Mutational analysis of a minibinder against a dinitrogenase iron-molybdenum cofactor biosynthesis domain-containing protein

The target is a dinitrogenase iron-molybdenum cofactor biosynthesis domain-containing protein from Desulfurobacteriaceae, possibly one domain of it.

Target sequence: MRIAVPVNEDNGLDSTICEHFGHAPYFAIIDVEGESINLSIFPNPAVEHAAGQIPRMLAEKGVNMIIASRMGEKAKLFFKQFGIEAVTGASGTLKDIISRITA

Starting minibinder, the first template: SIKDVQERVGKEVQKEMGVKIVGVIHISGNRKASKLYYIVAYITPEGEVIEVRVKRSFSLEEHDKRLREELRKALEAFKNQ

All structures and effects on binding reported here come from computation, not from measurement.

1. The binder mutation E7→D ranks lower than the template. E7, in the binder's first helix, hydrogen bonds to S36 on a target strand, whereas D7 only grazes it. Aspartate keeps the charge but is one carbon shorter, and probably lacks the reach. Binder R31 also loses its packing against target D10.

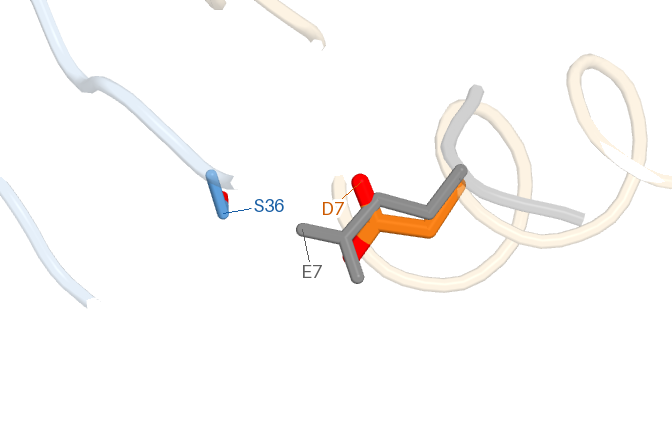
E7→D near target S36, with the old side chain in gray, the new one in orange and target residues in blue. These views use one predicted model apiece and draw its polar contacts as dashes; some don't hold up in repeat predictions, and the text doesn't count them.

2. H26→Y, in the binder's first strand, is expected to give a weaker binder. Tyrosine keeps the backbone hydrogen bonds to target I37 and L39 and the packing against N38, but lacks histidine's hydrogen bond to target S36. Binder E7 loses its bond to S36 too. A new backbone bond from binder G47 to target S99 apparently does not compensate.

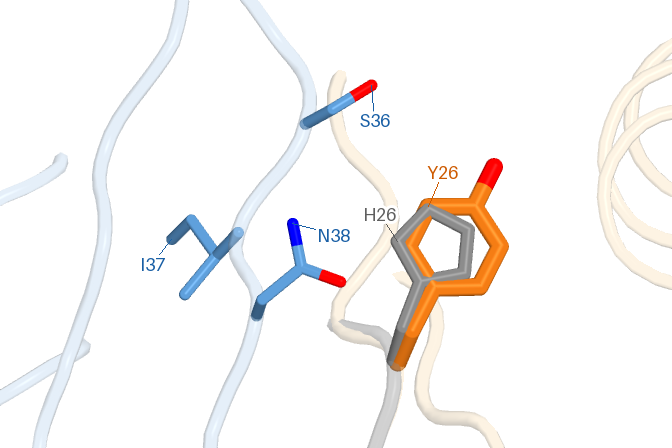
H26→Y with target S36, I37 and N38.

3. V24→P is predicted to be severely damaging. In the template, the backbone of this first-strand residue hydrogen bonds to that of target E35 and I37. The variant yields no reliable model of the complex. Proline has no amide hydrogen to donate and fits poorly in a strand, so it likely disrupts this pairing.

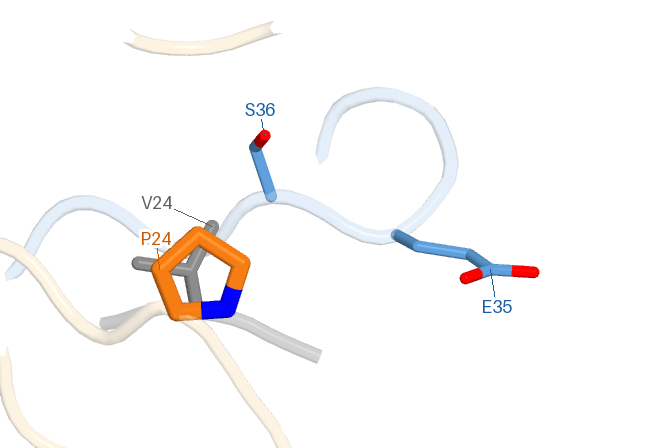
V24→P with target E35 and S36.

4. V49→F, in the binder's third strand, ranks higher. Valine rests against target K95 alone, while phenylalanine reaches K95, I98 and S99 on a target helix, plus L13 on a loop. The larger ring seems to cover a partly hydrophobic surface that valine leaves open, although binder H26 stops packing against target N38. This variant becomes the template.

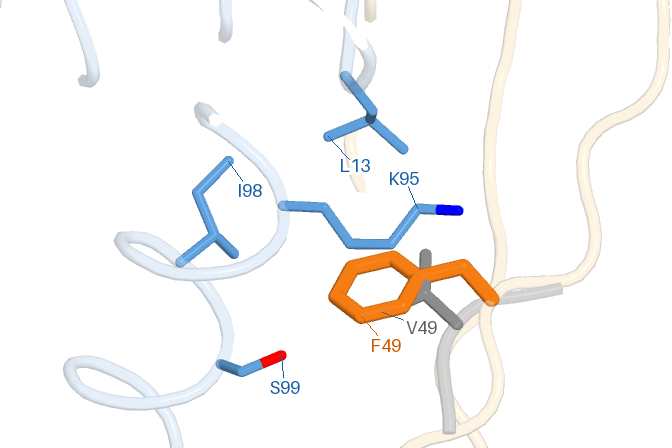
V49→F with target L13, K95, I98 and S99.

5. With G29→L, in the loop after the binder's first strand, predicted binding weakens. Glycine brushes target D10 and I41, and leucine adds only faint contact with N11 and G12. Binder S28 gains packing against target S40 but loses its side-chain hydrogen bond to the L39 backbone. Leucine may disturb the end of the strand while burying little in return.

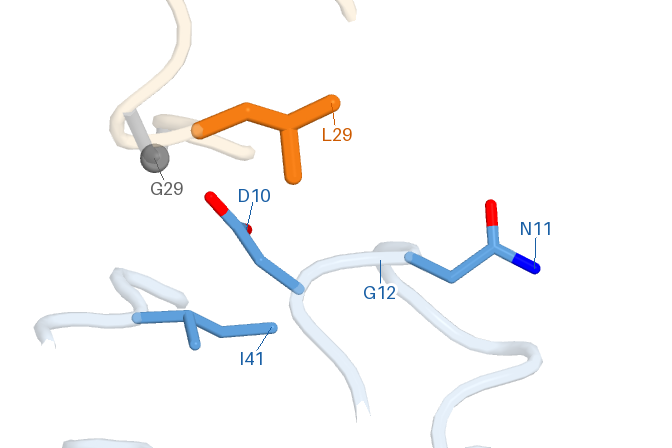
G29→L with target D10, N11, G12 and I41.

6. K3→Q, in the first helix, is predicted to be tolerated, with about the same rank. Both side chains hydrogen bond to target N38. Glutamine gives up lysine's packing against that residue, while binder H26 regains its own. A neutral polar group appears to serve as well as a positive charge. The template keeps K3.

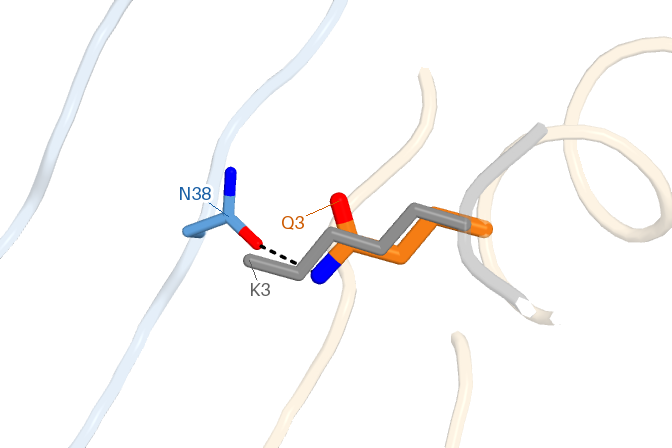
K3→Q with target N38.

7. The H26→M variant falls below the template. Backbone pairing with target I37 and L39 persists, but methionine does not replace the histidine hydrogen bond to S36. The bond from binder K3 to target N38 and the contact of binder I25 with target L13 also go, while binder R31 gains a bond to the target D10 backbone. Both replacements of H26 lose the S36 bond, which suggests that it matters.

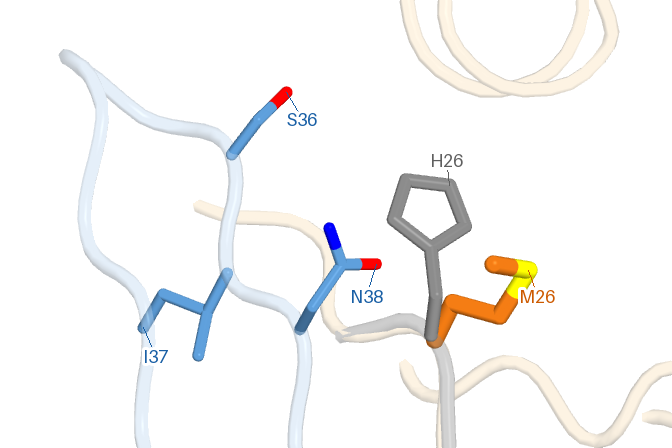
H26→M with target S36, I37 and N38.

8. S28→T, in the first strand, leaves the ranking essentially unchanged. Threonine retains the backbone pairing with target L39 and I41, and its hydroxyl bonds to the L39 backbone as serine's does. The added methyl group brings no new contact, and S28 stays.

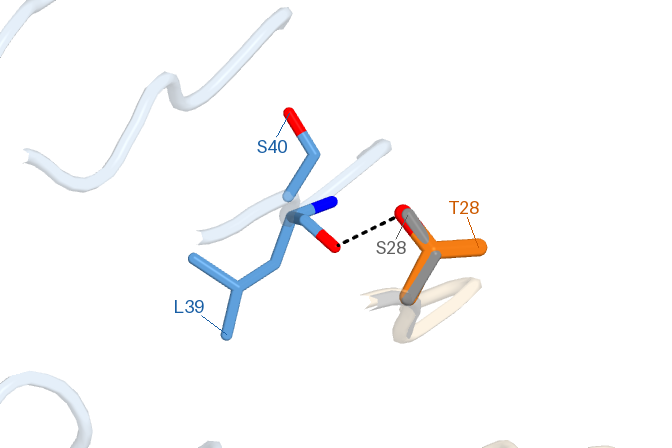
S28→T with target L39 and S40.

9. A41→G, in the binder's second strand, is expected to make a much weaker binder. Alanine only skims target L13, glycine makes no consistent contact, and binder H26 picks up packing against target N38. These small changes do not explain so large an effect. Glycine may destabilize the binder's own sheet.

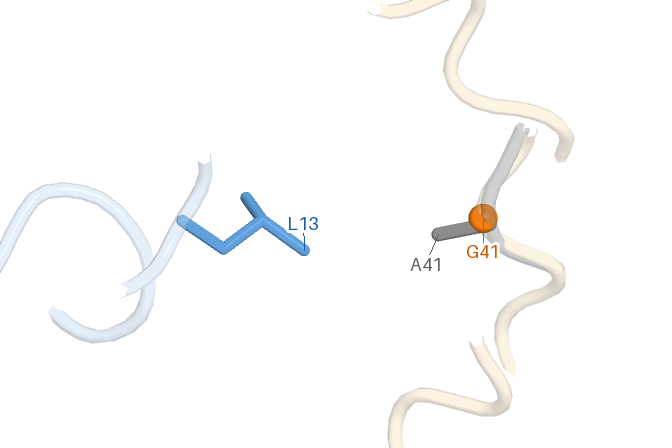
Binder A41→G with target L13.

10. R31→S, in the loop after the first strand, is predicted to be advantageous. Arginine packs against and hydrogen bonds to target N11. Serine drops both contacts but keeps the backbone hydrogen bond to target D10, and binder H26 recovers its packing against target N38. The contacts offer no clear reason for the gain, though a long, flexible side chain may cost more to hold in place than it returns. The template now carries F49 and S31.

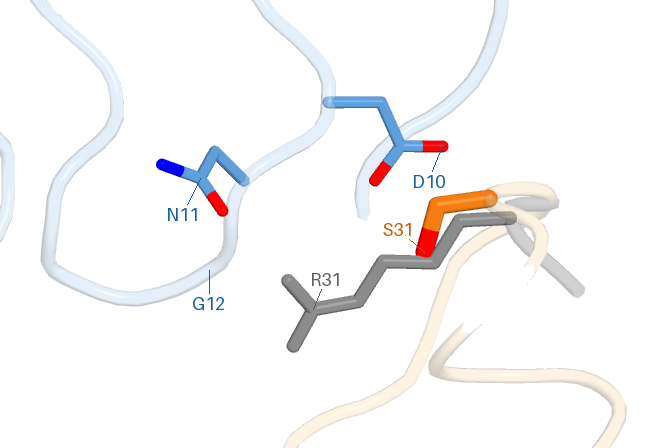
R31→S with target D10, N11 and G12.

11. G23→P, in the first strand, ranks far lower. Glycine lies lightly against target E35, whereas proline packs against E35, I37 and T102. However, binder I25 loses contact with target L13 and I98, and binder H26 with target N38. The rigid ring probably displaces the strand, gaining contacts at the edge at the expense of central ones.

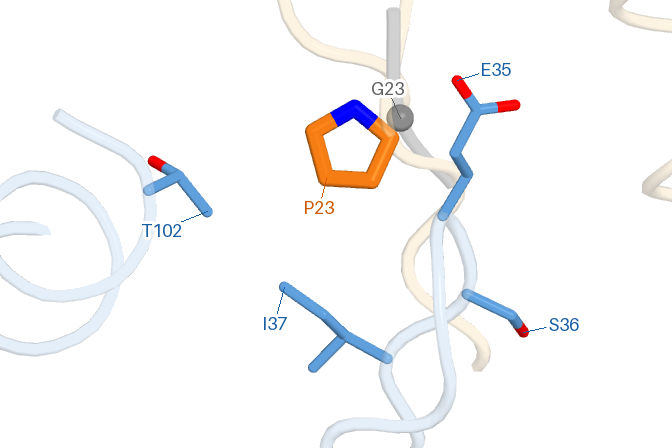
G23→P with target E35, S36, I37 and T102.

12. V24→R is predicted to be damaging. Arginine preserves the backbone bonds to target E35 and I37 but not the packing that valine makes with S36 in this template. Binder E7 and H26 both lose their hydrogen bonds to S36, and H26 also leaves target N38. A compact, branched side chain seems to support these neighbors better than a long, charged one.

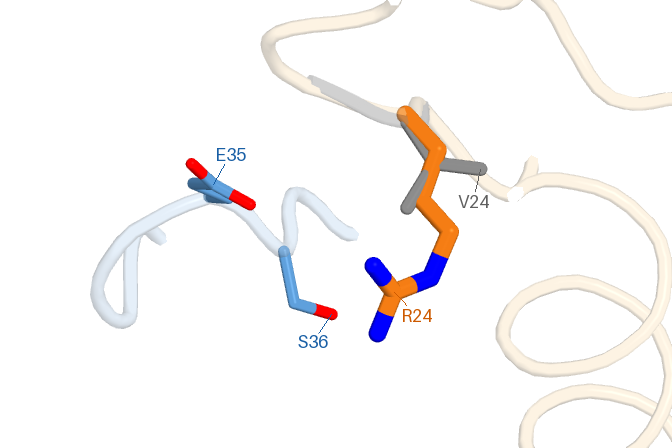
V24→R with target E35 and S36.

13. S28→N ranks about level with the template, which retains serine. The side-chain hydrogen bond to the target L39 backbone disappears, but the backbone pairing with L39 and I41 holds. That side-chain bond thus looks dispensable, so its loss is unlikely to explain the G29→L result alone.

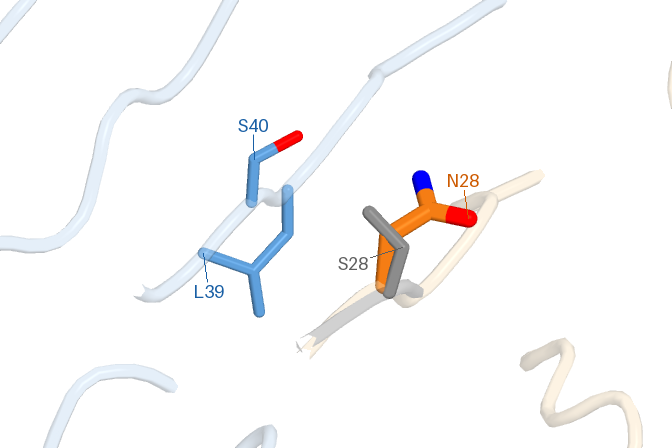
S28→N with target L39 and S40.

14. For A41→L, the prediction is a large loss of binding. Leucine turns alanine's marginal contact with target L13 into firm packing. Yet binder I27 loses L13, binder F49 loses target I98, and binder N30 no longer bonds to the backbone of target I41. The bulkier residue probably crowds its neighbors. Together with the glycine result, this suggests that the site suits a side chain of alanine's size.

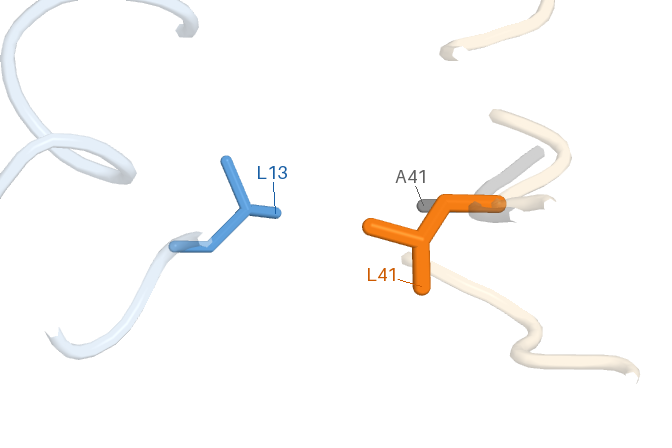
Binder A41→L with target L13.

15. E51→Q, in the third strand, is predicted to be neutral and is not carried forward. Either residue just reaches target L13, and the only contact lost is the packing of binder K3 against target N38. The negative charge appears to contribute little.

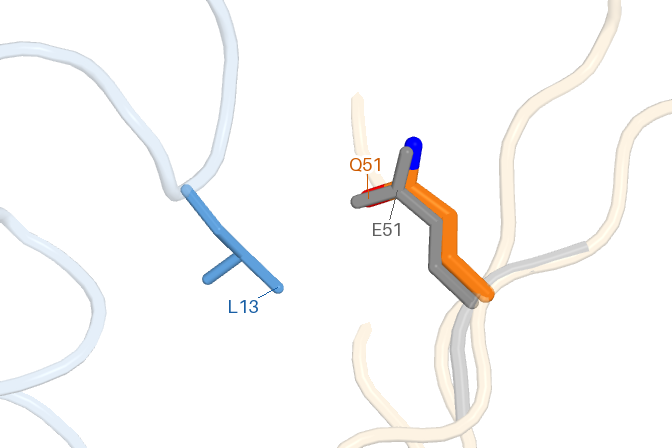
E51→Q with target L13.

16. I25→Y drops far down the ranking. Isoleucine projects from the binder's first strand into a hydrophobic cluster of target L13, I37 and I98. With tyrosine, the complex cannot be modelled with confidence, so there are no new contacts to compare. A broad ring with a polar tip probably fits this site poorly.

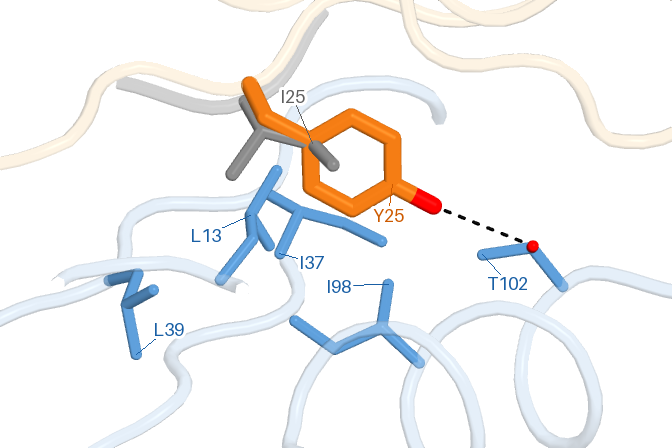
I25→Y with target L13, I37, L39, I98 and T102.

17. The reversion F49→V is expected to be a far weaker binder. Contacts with target L13, I98 and S99 vanish, leaving only K95. This mirrors variant 4 and indicates that the ring remains important with S31 in the binder.

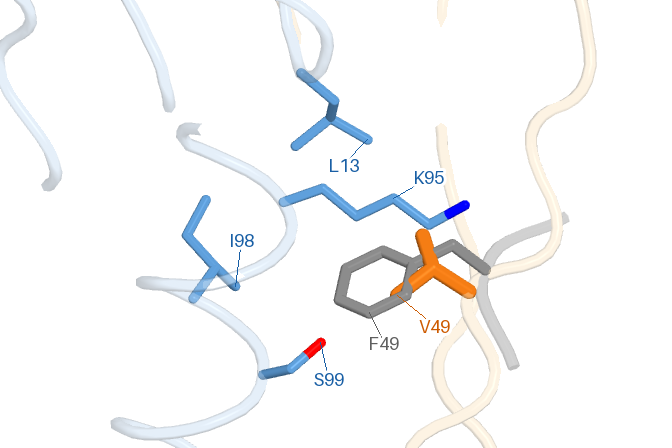
F49→V with target L13, K95, I98 and S99.

18. I25→N is predicted to be strongly damaging. Asparagine keeps contact with target I37 but loses L13 and I98, and binder V24 no longer packs against target S36. A short polar amide is a poor match for these nonpolar side chains. Both substitutions at this position point to a need for a well-fitting aliphatic residue.

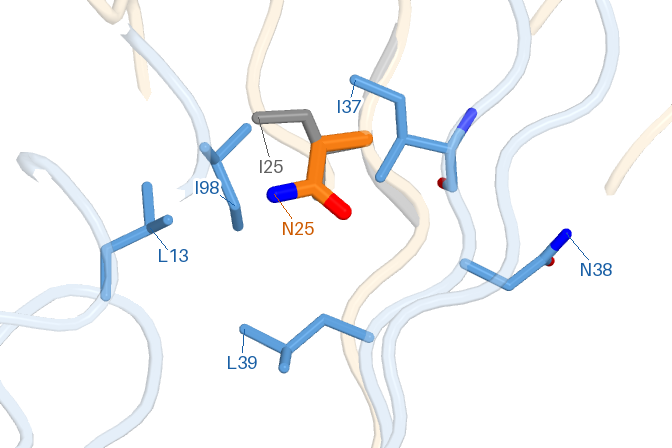
I25→N with target L13, I37, N38, L39 and I98.

The best design is variant 10, which combines V49→F and R31→S. It ranks far higher than the starting minibinder, and its interface is predicted with confidence.

Final sequence: SIKDVQERVGKEVQKEMGVKIVGVIHISGNSKASKLYYIVAYITPEGEFIEVRVKRSFSLEEHDKRLREELRKALEAFKNQ

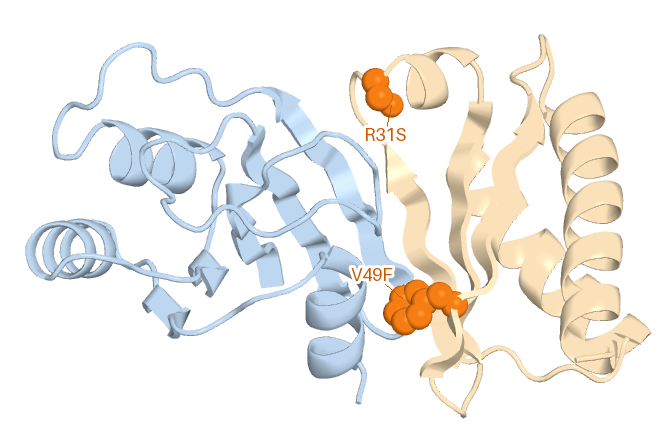
The final complex, with the target in pale blue, the binder in pale orange and the side chains that differ from the start as orange spheres.

For this target, the predictions favor a binder strand that pairs through residues 24, 26 and 28 with the target backbone at E35, I37, L39 and I41. Beside it, they favor close hydrophobic packing: binder I25 against target L13, I37 and I98, binder I27 against target L13 and L39, and a phenylalanine at binder position 49 spanning target L13, K95, I98 and S99. Alanine is preferred at binder position 41.

Around target S36, the predictions favor the binder's compact V24 and the hydrogen bonds from its E7 and H26. In the binder loop facing target D10, glycine at 29 and serine at 31 are preferred to the larger residues tried. Binder positions 3, 28 and 51 tolerate the modest polar substitutions tested. They disfavor proline at binder positions 23 and 24, arginine at 24, a shorter acid at 7, tyrosine or asparagine at 25, and added bulk that wins a local contact while displacing its neighbors.